# Minibinder mutations against a winged helix-turn-helix domain

The binder covers a largely helical surface of a winged helix-turn-helix domain-containing protein from Actinomycetota, addressing it with its second and third helices and the loop between them.

Target sequence: MLAIGRWSLDIDAHTFRIDDEPVSLTNIEFAIVELLMGHPDTVFSKRQVYELCWGEPYMVDDNTVTAHISKIRAKLRASGTDGYIRTVWGLGVKLAVPR

Starting design, 94 residues: GMRRLAREFERRVERAMEEAVRRAGGSKRLRRRLFERAYDYMLGEAVVMVKRYLREEHGFDIDEEESEKEFYTHFEILADIADNILERYMERYR

Predicted starting complex, target first:
């Protein structure tokens, strides 16, 4: 169980919740959220996200990762927690919960 | 404008899925894998198409800080199209 801010992730049950309300994630979306929640405030390049979450060498451009992060943000918007996923200009993305 | 972009994208996703059907040669396991790869590829293409659209049609210079909201609004339209098509093909070719 990972818990950061209003988010909770049960890795064994493969469930993601915001304020204890379930949010449906695809397998890749779950892997990305797990990566970010496991390493808060750590910047991951899009190459790193791809290789860690898809489990394959980075053979695509950054657009696939951008697309999946965008889909995650869309699912977060109703809760107002889409800002937890921060773009670090020129470097990548990280999880950062505002105080 | 955006209706035309969405229609073009829809046709491209459908073509990609039909190509996956042809390449799978009736193999159910290969077909599912090819659908997933086509989907990932087409989501990446949606990013390119939206960025180009915003630059060419509206003069936006996309960067991650100023135009992120405008990008996501348009991208979600295309992503929903890709999702619906993937679901349709997965169901048709169960």
């Amino acid at each position: 169980m990972l818990a950061i801010g209003r988010w909770s992730l049960d890795i064994d049950a493969h469930t993601f919740r915001i304020d204890d309300e379930p949010v449906s994630l695809t397998n890749i979306e779950f892997a990305i959220v797990e990566l970010l929640m496991g390493h808060p405030d750590t910047v991951f390049s899009k190459r790193q996200v791809y290789e860690l979450c898809w489990g394959e060498p980075y053979m695509v451009d950054d657009n696939t990762v951008t697309a999946h992060i965008s889909k995650i943000r869309a699912k977060l918007r109703a809760s107002g927690t889409d800002g937890y996923i921060r773009t670090v200009w020129g470097l990548g993305v990280k999880l950062a919960v505002p105080r | 404008g955006m209706r035309r972009l969405a229609r073009e994208f829809e046709r491209r996703v459908e073509r990609a899925m039909e190509e996956a059907v042809r390449r799978a040669g009736g193999s159910k396991r290969l077909r599912r894998r090819l659908f997933e790869r086509a989907y990932d590829y087409m989501l990446g293409e949606a990013v390119v198409m939206v960025k180009r659209y915003l630059r060419e049609e509206h003069g936006f210079d996309i960067d991650e800080e100023e135009s992120e909201k405008e990008f996501y609004t348009h991208f979600e339209i295309l992503a929903d199209i890709a999702d619906n098509i993937l679901e349709r093909y997965m169901e048709r070719y169960r």

The covered surface centres on the target helix spanning Asn63 to Arg77, with Trp54, Glu56 and Trp89 nearby. All structures and outcomes come from computation, not from experiment. Each round mutates the template, the best design so far. Mutated residues always belong to the binder, and the partners they contact belong to the target.

## Gly44 to Pro, Ala79 to Thr

Gly44 grazes target Asn63, Thr64 and Ala67, while Ala79 grazes Lys71. The binder ends up binding far worse in the prediction, with no reliable placement. Proline may distort helix 2, although threonine could contribute.

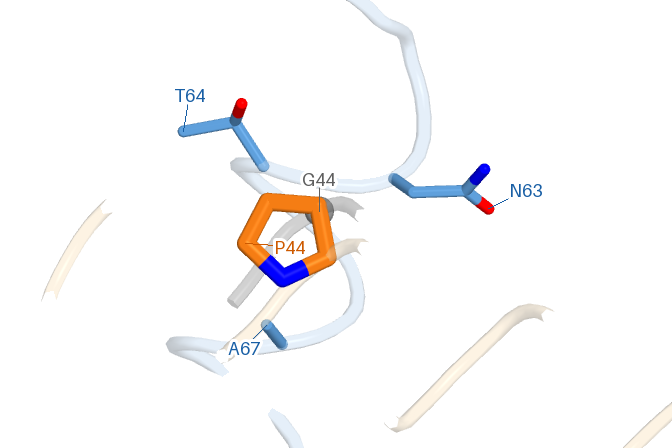
Gly44 to Pro near Asn63, Thr64 and Ala67, with the old side chain gray, the new orange and target residues blue. These views use one predicted model apiece and draw its polar contacts as dashes; only those that persist from model to model count as bonds in the text.

## Asp40 to Phe, Leu43 to Met, Glu76 to Arg

Asp40 hydrogen-bonds to target Trp54 and His68, Leu43 rests against Ala67 and His68, and Glu76 forms a salt bridge with Arg77. The variant is predicted to be affinity-lowering, and its position is uncertain. Phenylalanine cannot replace those hydrogen bonds, and arginine may repel Arg77.

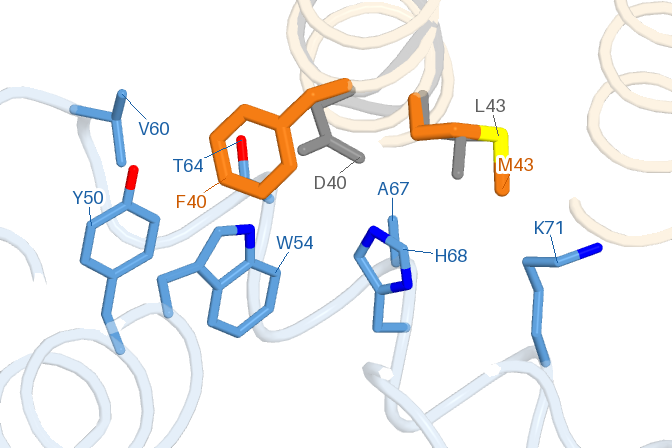
Asp40 to Phe and Leu43 to Met near Trp54, Ala67 and His68, overlaid on the earlier pose.

## Val47 to Phe, Tyr72 to Gln

Val47 lies against target Asn63, Thr66 and Ala67; Tyr72 meets Ser70 and hydrogen-bonds to Arg73. The modelled association is weaker than the template's, and no dependable pose emerges. Phenylalanine may be too bulky here, but neither mutation is isolated.

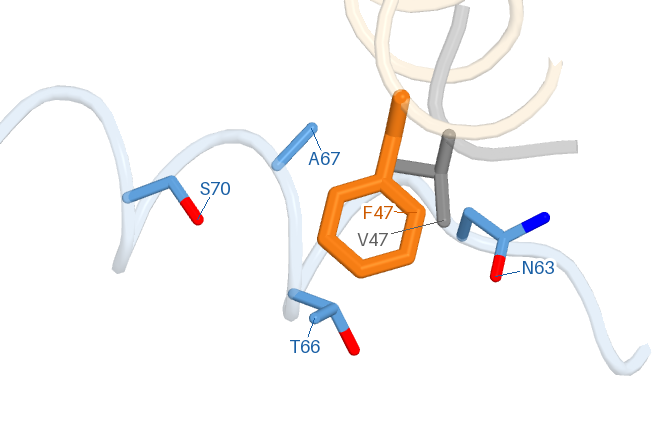
Val47 to Phe near Asn63, Thr66 and Ala67.

## Glu64 to Arg, Phe75 to Met

Glu64 leans on target Trp89, and Phe75 covers Ala67 and Ser70. Binding is expected to stay about level. Arg64 only brushes Trp89, while Met75 keeps both contacts, suggesting that this patch does not require an aromatic ring. The template is unchanged.

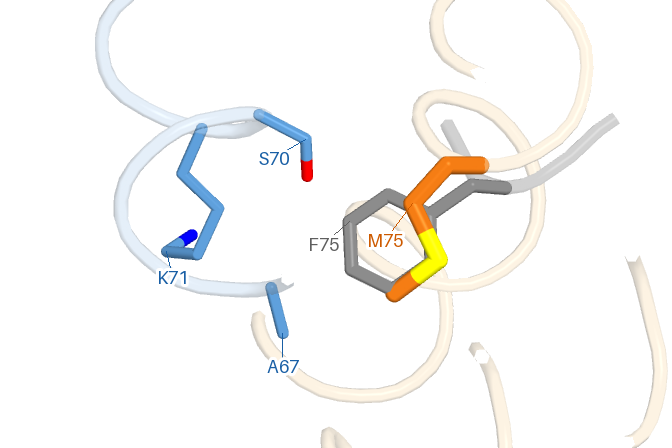
Phe75 to Met near Ala67, Ser70 and Lys71.

## Glu68 to Leu, Ala79 to Gln

Glu68 forms a salt bridge with target Arg73, and Ala79 lightly touches Lys71. The variant looks like a worse binder in the model and has no trustworthy pose. Losing the charge pair or crowding Lys71 could be responsible.

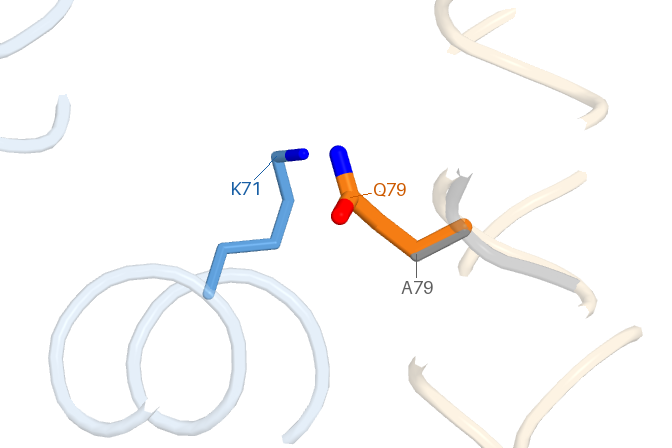
Ala79 to Gln near Lys71, overlaid on the earlier pose.

## Arg37 to Lys

Arg37, in helix 2, makes only marginal contact with target Glu56. The binder ends up with better predicted binding. Lys37 forms a salt bridge with Glu56; since the charge is unchanged, the gain probably reflects better geometry. This variant becomes the template.

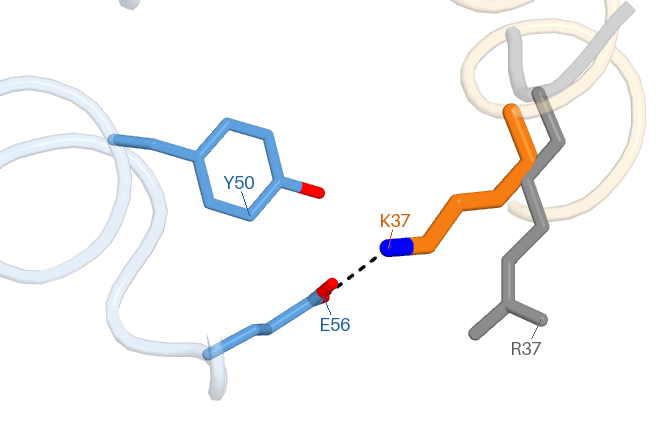
Arg37 to Lys near Tyr50 and Glu56.

## Asp40 to His, Glu65 to Gln, Ser67 to Tyr

Asp40 bonds to target Trp54 and His68, Glu65 pairs with Lys46 and touches Thr87, and Ser67 has no stable partner. The variant is computed to be strongly affinity-lowering, without a reliable pose. Removing two interacting carboxylates is a plausible cause.

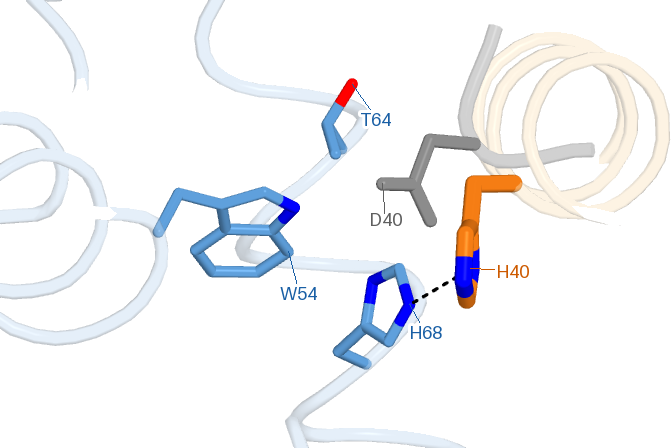
Asp40 to His near Trp54, Thr64 and His68.

## Tyr72 to Ser, Glu76 to Leu

In helix 3, Tyr72 lies against target Ser70 and Arg73, while Glu76 touches Ala74 and pairs with Arg77. The predicted association is much stronger than the template's. Ser72 hydrogen-bonds to Arg77, and Leu76 offers Ala74 a nonpolar surface, a division of labour that may explain the gain. Binder Asp40 adds a backbone hydrogen bond to Thr64, while binder Tyr39 loses its bond to Lys71. Both mutations are carried forward.

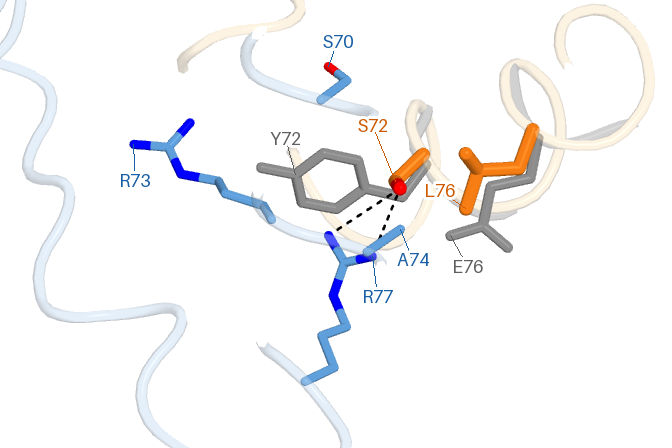
Tyr72 to Ser and Glu76 to Leu near Ser70, Ala74 and Arg77.

## Lys37 to Tyr, Leu76 to Lys

Lys37 pairs with target Glu56, and Leu76 covers Ala74. Binding is expected to decrease sharply. Neither replacement holds a contact, and binder Ser72 switches from Arg77 to Ser70. The lost salt bridge and lost nonpolar packing probably both matter.

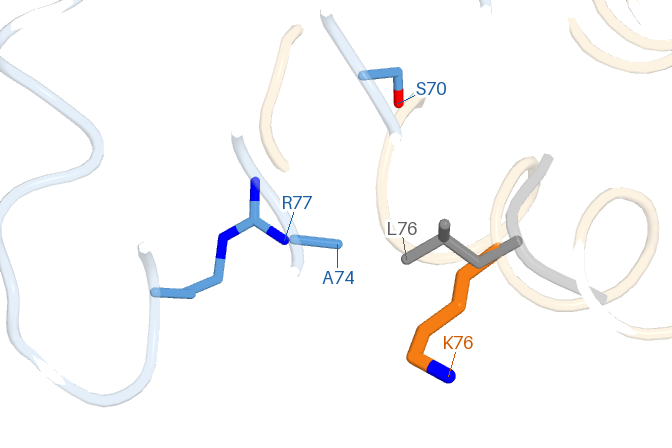
Leu76 to Lys near Ser70, Ala74 and Arg77.

## Glu65 to Gln, Glu68 to Gln, Phe75 to Trp

Glu65 now skims target Trp89, Glu68 pairs with Arg73, and Phe75 covers Ala67 and Ser70. The model suggests a far worse binder, with no settled placement. Tryptophan may be too large, or the loop may need its negative charge.

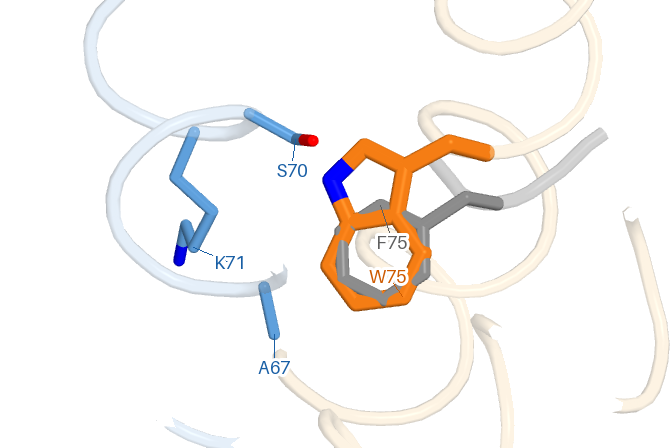
Phe75 to Trp near Ala67, Ser70 and Lys71.

## Glu66 to Met, Ala79 to Glu

Glu66 has no lasting contact, and Ala79 grazes target Lys71. Predicted binding ends up far worse. The binder adopts a different pose, with Glu79 hydrogen-bonding to Asn63 and Thr66 and Met66 unengaged. Every variant enlarging Ala79 has fared worse, hinting at limited room, though none changes it alone.

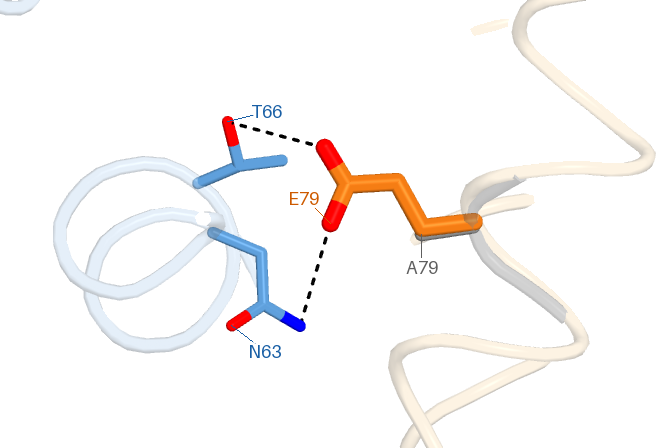
Ala79 to Glu near Asn63 and Thr66, with the old binder overlaid on the new pose.

## Ser67 to Asp, Phe71 to Tyr

Ser67 lacks a stable partner, and Phe71 just reaches target Ser70. The variant is predicted to be affinity-enhancing. Tyr71 rests against Ser70 and hydrogen-bonds to it, plausibly the benefit of its added hydroxyl, while Asp67 remains unengaged. Binder Tyr39 and Phe75 gain contacts with Lys71. Both mutations enter the template.

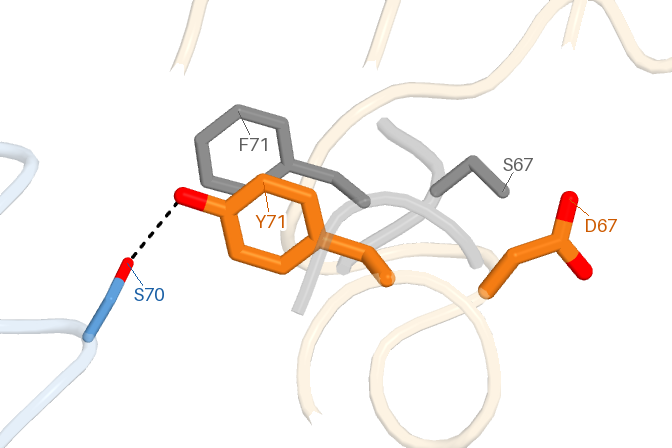
Phe71 to Tyr and Ser67 to Asp, with target Ser70.

## Asp40 to Pro

Asp40 hydrogen-bonds to target Trp54 and His68, and meets Thr64 through packing and a backbone bond. The computed association is much weaker than the template's. Pro40 retains only the backbone bond. This single mutation supports an anchoring role for the carboxylate, although proline may also strain the helix.

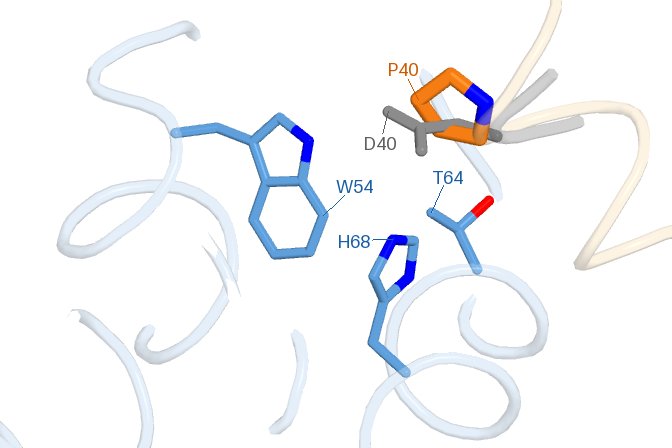
Asp40 to Pro near Trp54, Thr64 and His68.

## Arg33 to Pro, Glu68 to Asp

Arg33 pairs with target Glu56; Glu68 touches Arg73 but lies near the like-charged Asp82. Binding is expected to remain about level. Both replacements lose contact, while binder Glu64 hydrogen-bonds to Trp89 and binder Glu66 pairs with Lys46, perhaps compensating. The template stands.

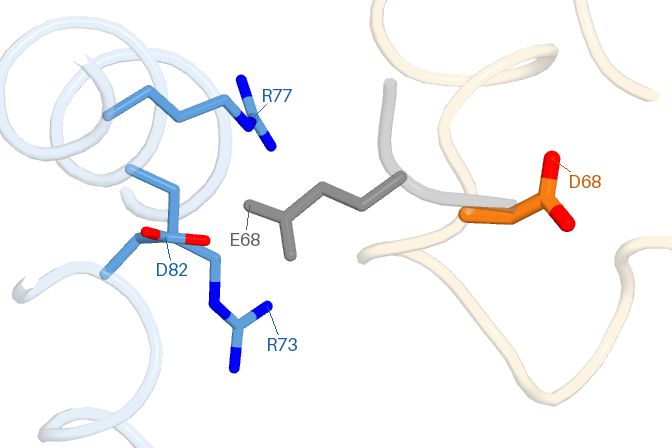
Glu68 to Asp near Arg73, Arg77 and Asp82.

## Gly44 to Ala, Glu66 to Ser, Glu70 to Pro

Gly44 skims target Asn63, Thr64 and Ala67, while neither glutamate has a steady partner. The variant looks like a better binder in the model. Ala44 settles against Asn63, and alanine may also stabilize helix 2. Ser66 and Pro70 stay unengaged but may reshape the loop, where binder Glu65 gains bonds to Lys46 and Thr66. Binder Tyr71 loses its hydrogen bond to Ser70. All three mutations are retained, with credit unresolved.

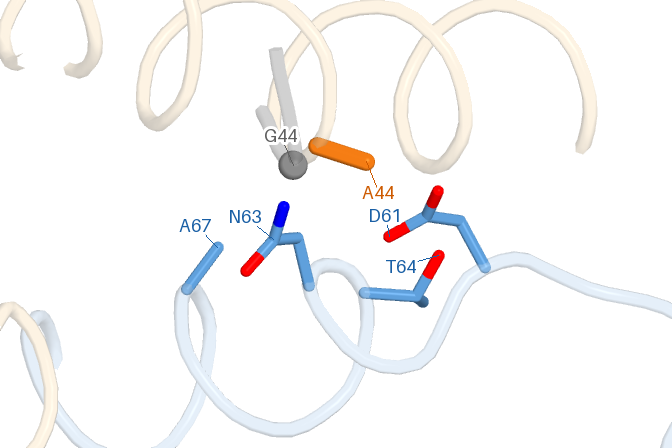
Gly44 to Ala near Asn63, Thr64 and Ala67.

## Asp67 to Ser

In the current template, Asp67 hydrogen-bonds to target Ser70, touches Arg73, and holds Arg77 through a salt bridge and a backbone bond. The binder ends up binding worse in the prediction. Ser67 merely brushes Asp82, suggesting that this loop arrangement relies on an acid facing the arginines.

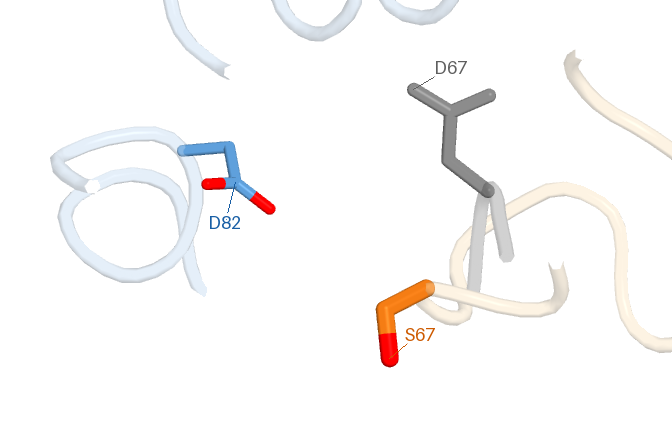
Asp67 to Ser near Asp82, with the old binder overlaid on the new pose.

## Lys37 to Arg, Val47 to Ser

Lys37 bonds to target Tyr50 and Glu56, and Val47 lies against Asn63 and Ala67. The variant is computed to be strongly affinity-lowering. Arg37 keeps the Glu56 salt bridge but loses Tyr50, while Ser47 hydrogen-bonds to Asn63 but leaves Ala67. The new polar bond apparently cannot offset these losses.

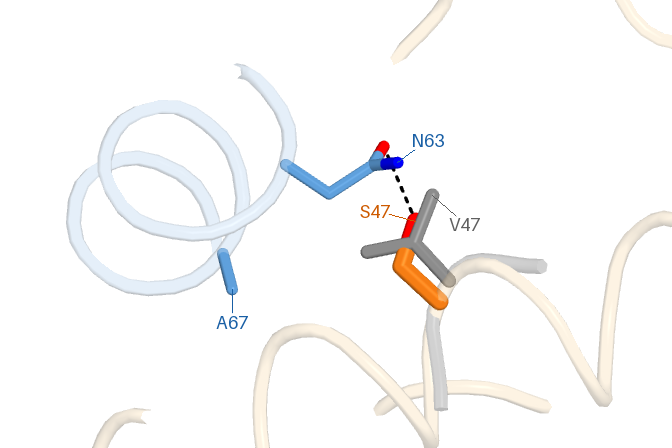
Val47 to Ser near Asn63 and Ala67.

## Ala44 to Ile, Phe75 to Leu, Leu76 to Phe

Ala44 touches target Asn63, Phe75 spans Ala67, Ser70 and Lys71, and Leu76 covers Ala74. The modelled association is far weaker than the template's. The pose changes: Ile44 lies near Arg73 and Arg77, Phe76 meets Asn63, Thr64 and Ala67, and Leu75 keeps only Ala67. Added bulk at 44 or 76 may prevent the earlier fit.

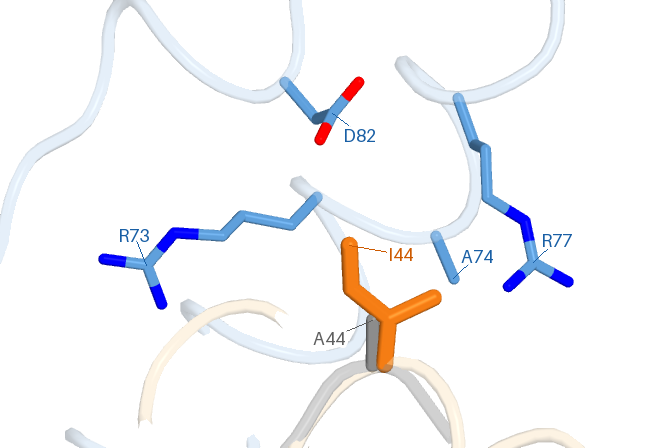
Ala44 to Ile near Arg73, Ala74, Arg77 and Asp82, with the old binder overlaid on the new pose.

## What the target asks of a binder

The best design carries Lys37, Ala44, Ser66, Asp67, Pro70, Tyr71, Ser72 and Leu76. It is predicted to bind far better than the starting design, through a confidently modelled interface.

Final design: GMRRLAREFERRVERAMEEAVRRAGGSKRLRRRLFEKAYDYMLAEAVVMVKRYLREEHGFDIDEESDEKPYSTHFLILADIADNILERYMERYR

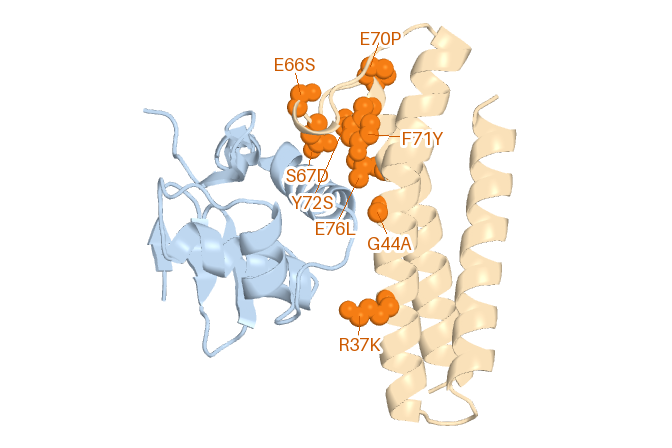
The final complex, with the target pale blue, the binder pale orange and side chains differing from the start as orange spheres.

The predictions favor close nonpolar packing along the target helix: binder Ala44 against Asn63, Leu43 and Val47 around Ala67, phenylalanine or possibly methionine at 75, and Leu76 over Ala74, accompanied by a small serine at 72.

Around this core they favor complementary polar groups. Binder Asp40 engages Trp54 and His68, Lys37 engages Tyr50 and Glu56, Glu65 pairs with Lys46, and Asp67 with Arg77. Binder Tyr39 and Asp83 hold Lys71, though neither is varied.

The predictions disfavor replacing Asp40 or removing the acid at 67 from the final loop. On evidence from combined mutations, they also caution against proline or bulk at 44, polar or large residues at 47, positive charge at 76, and enlarging Ala79.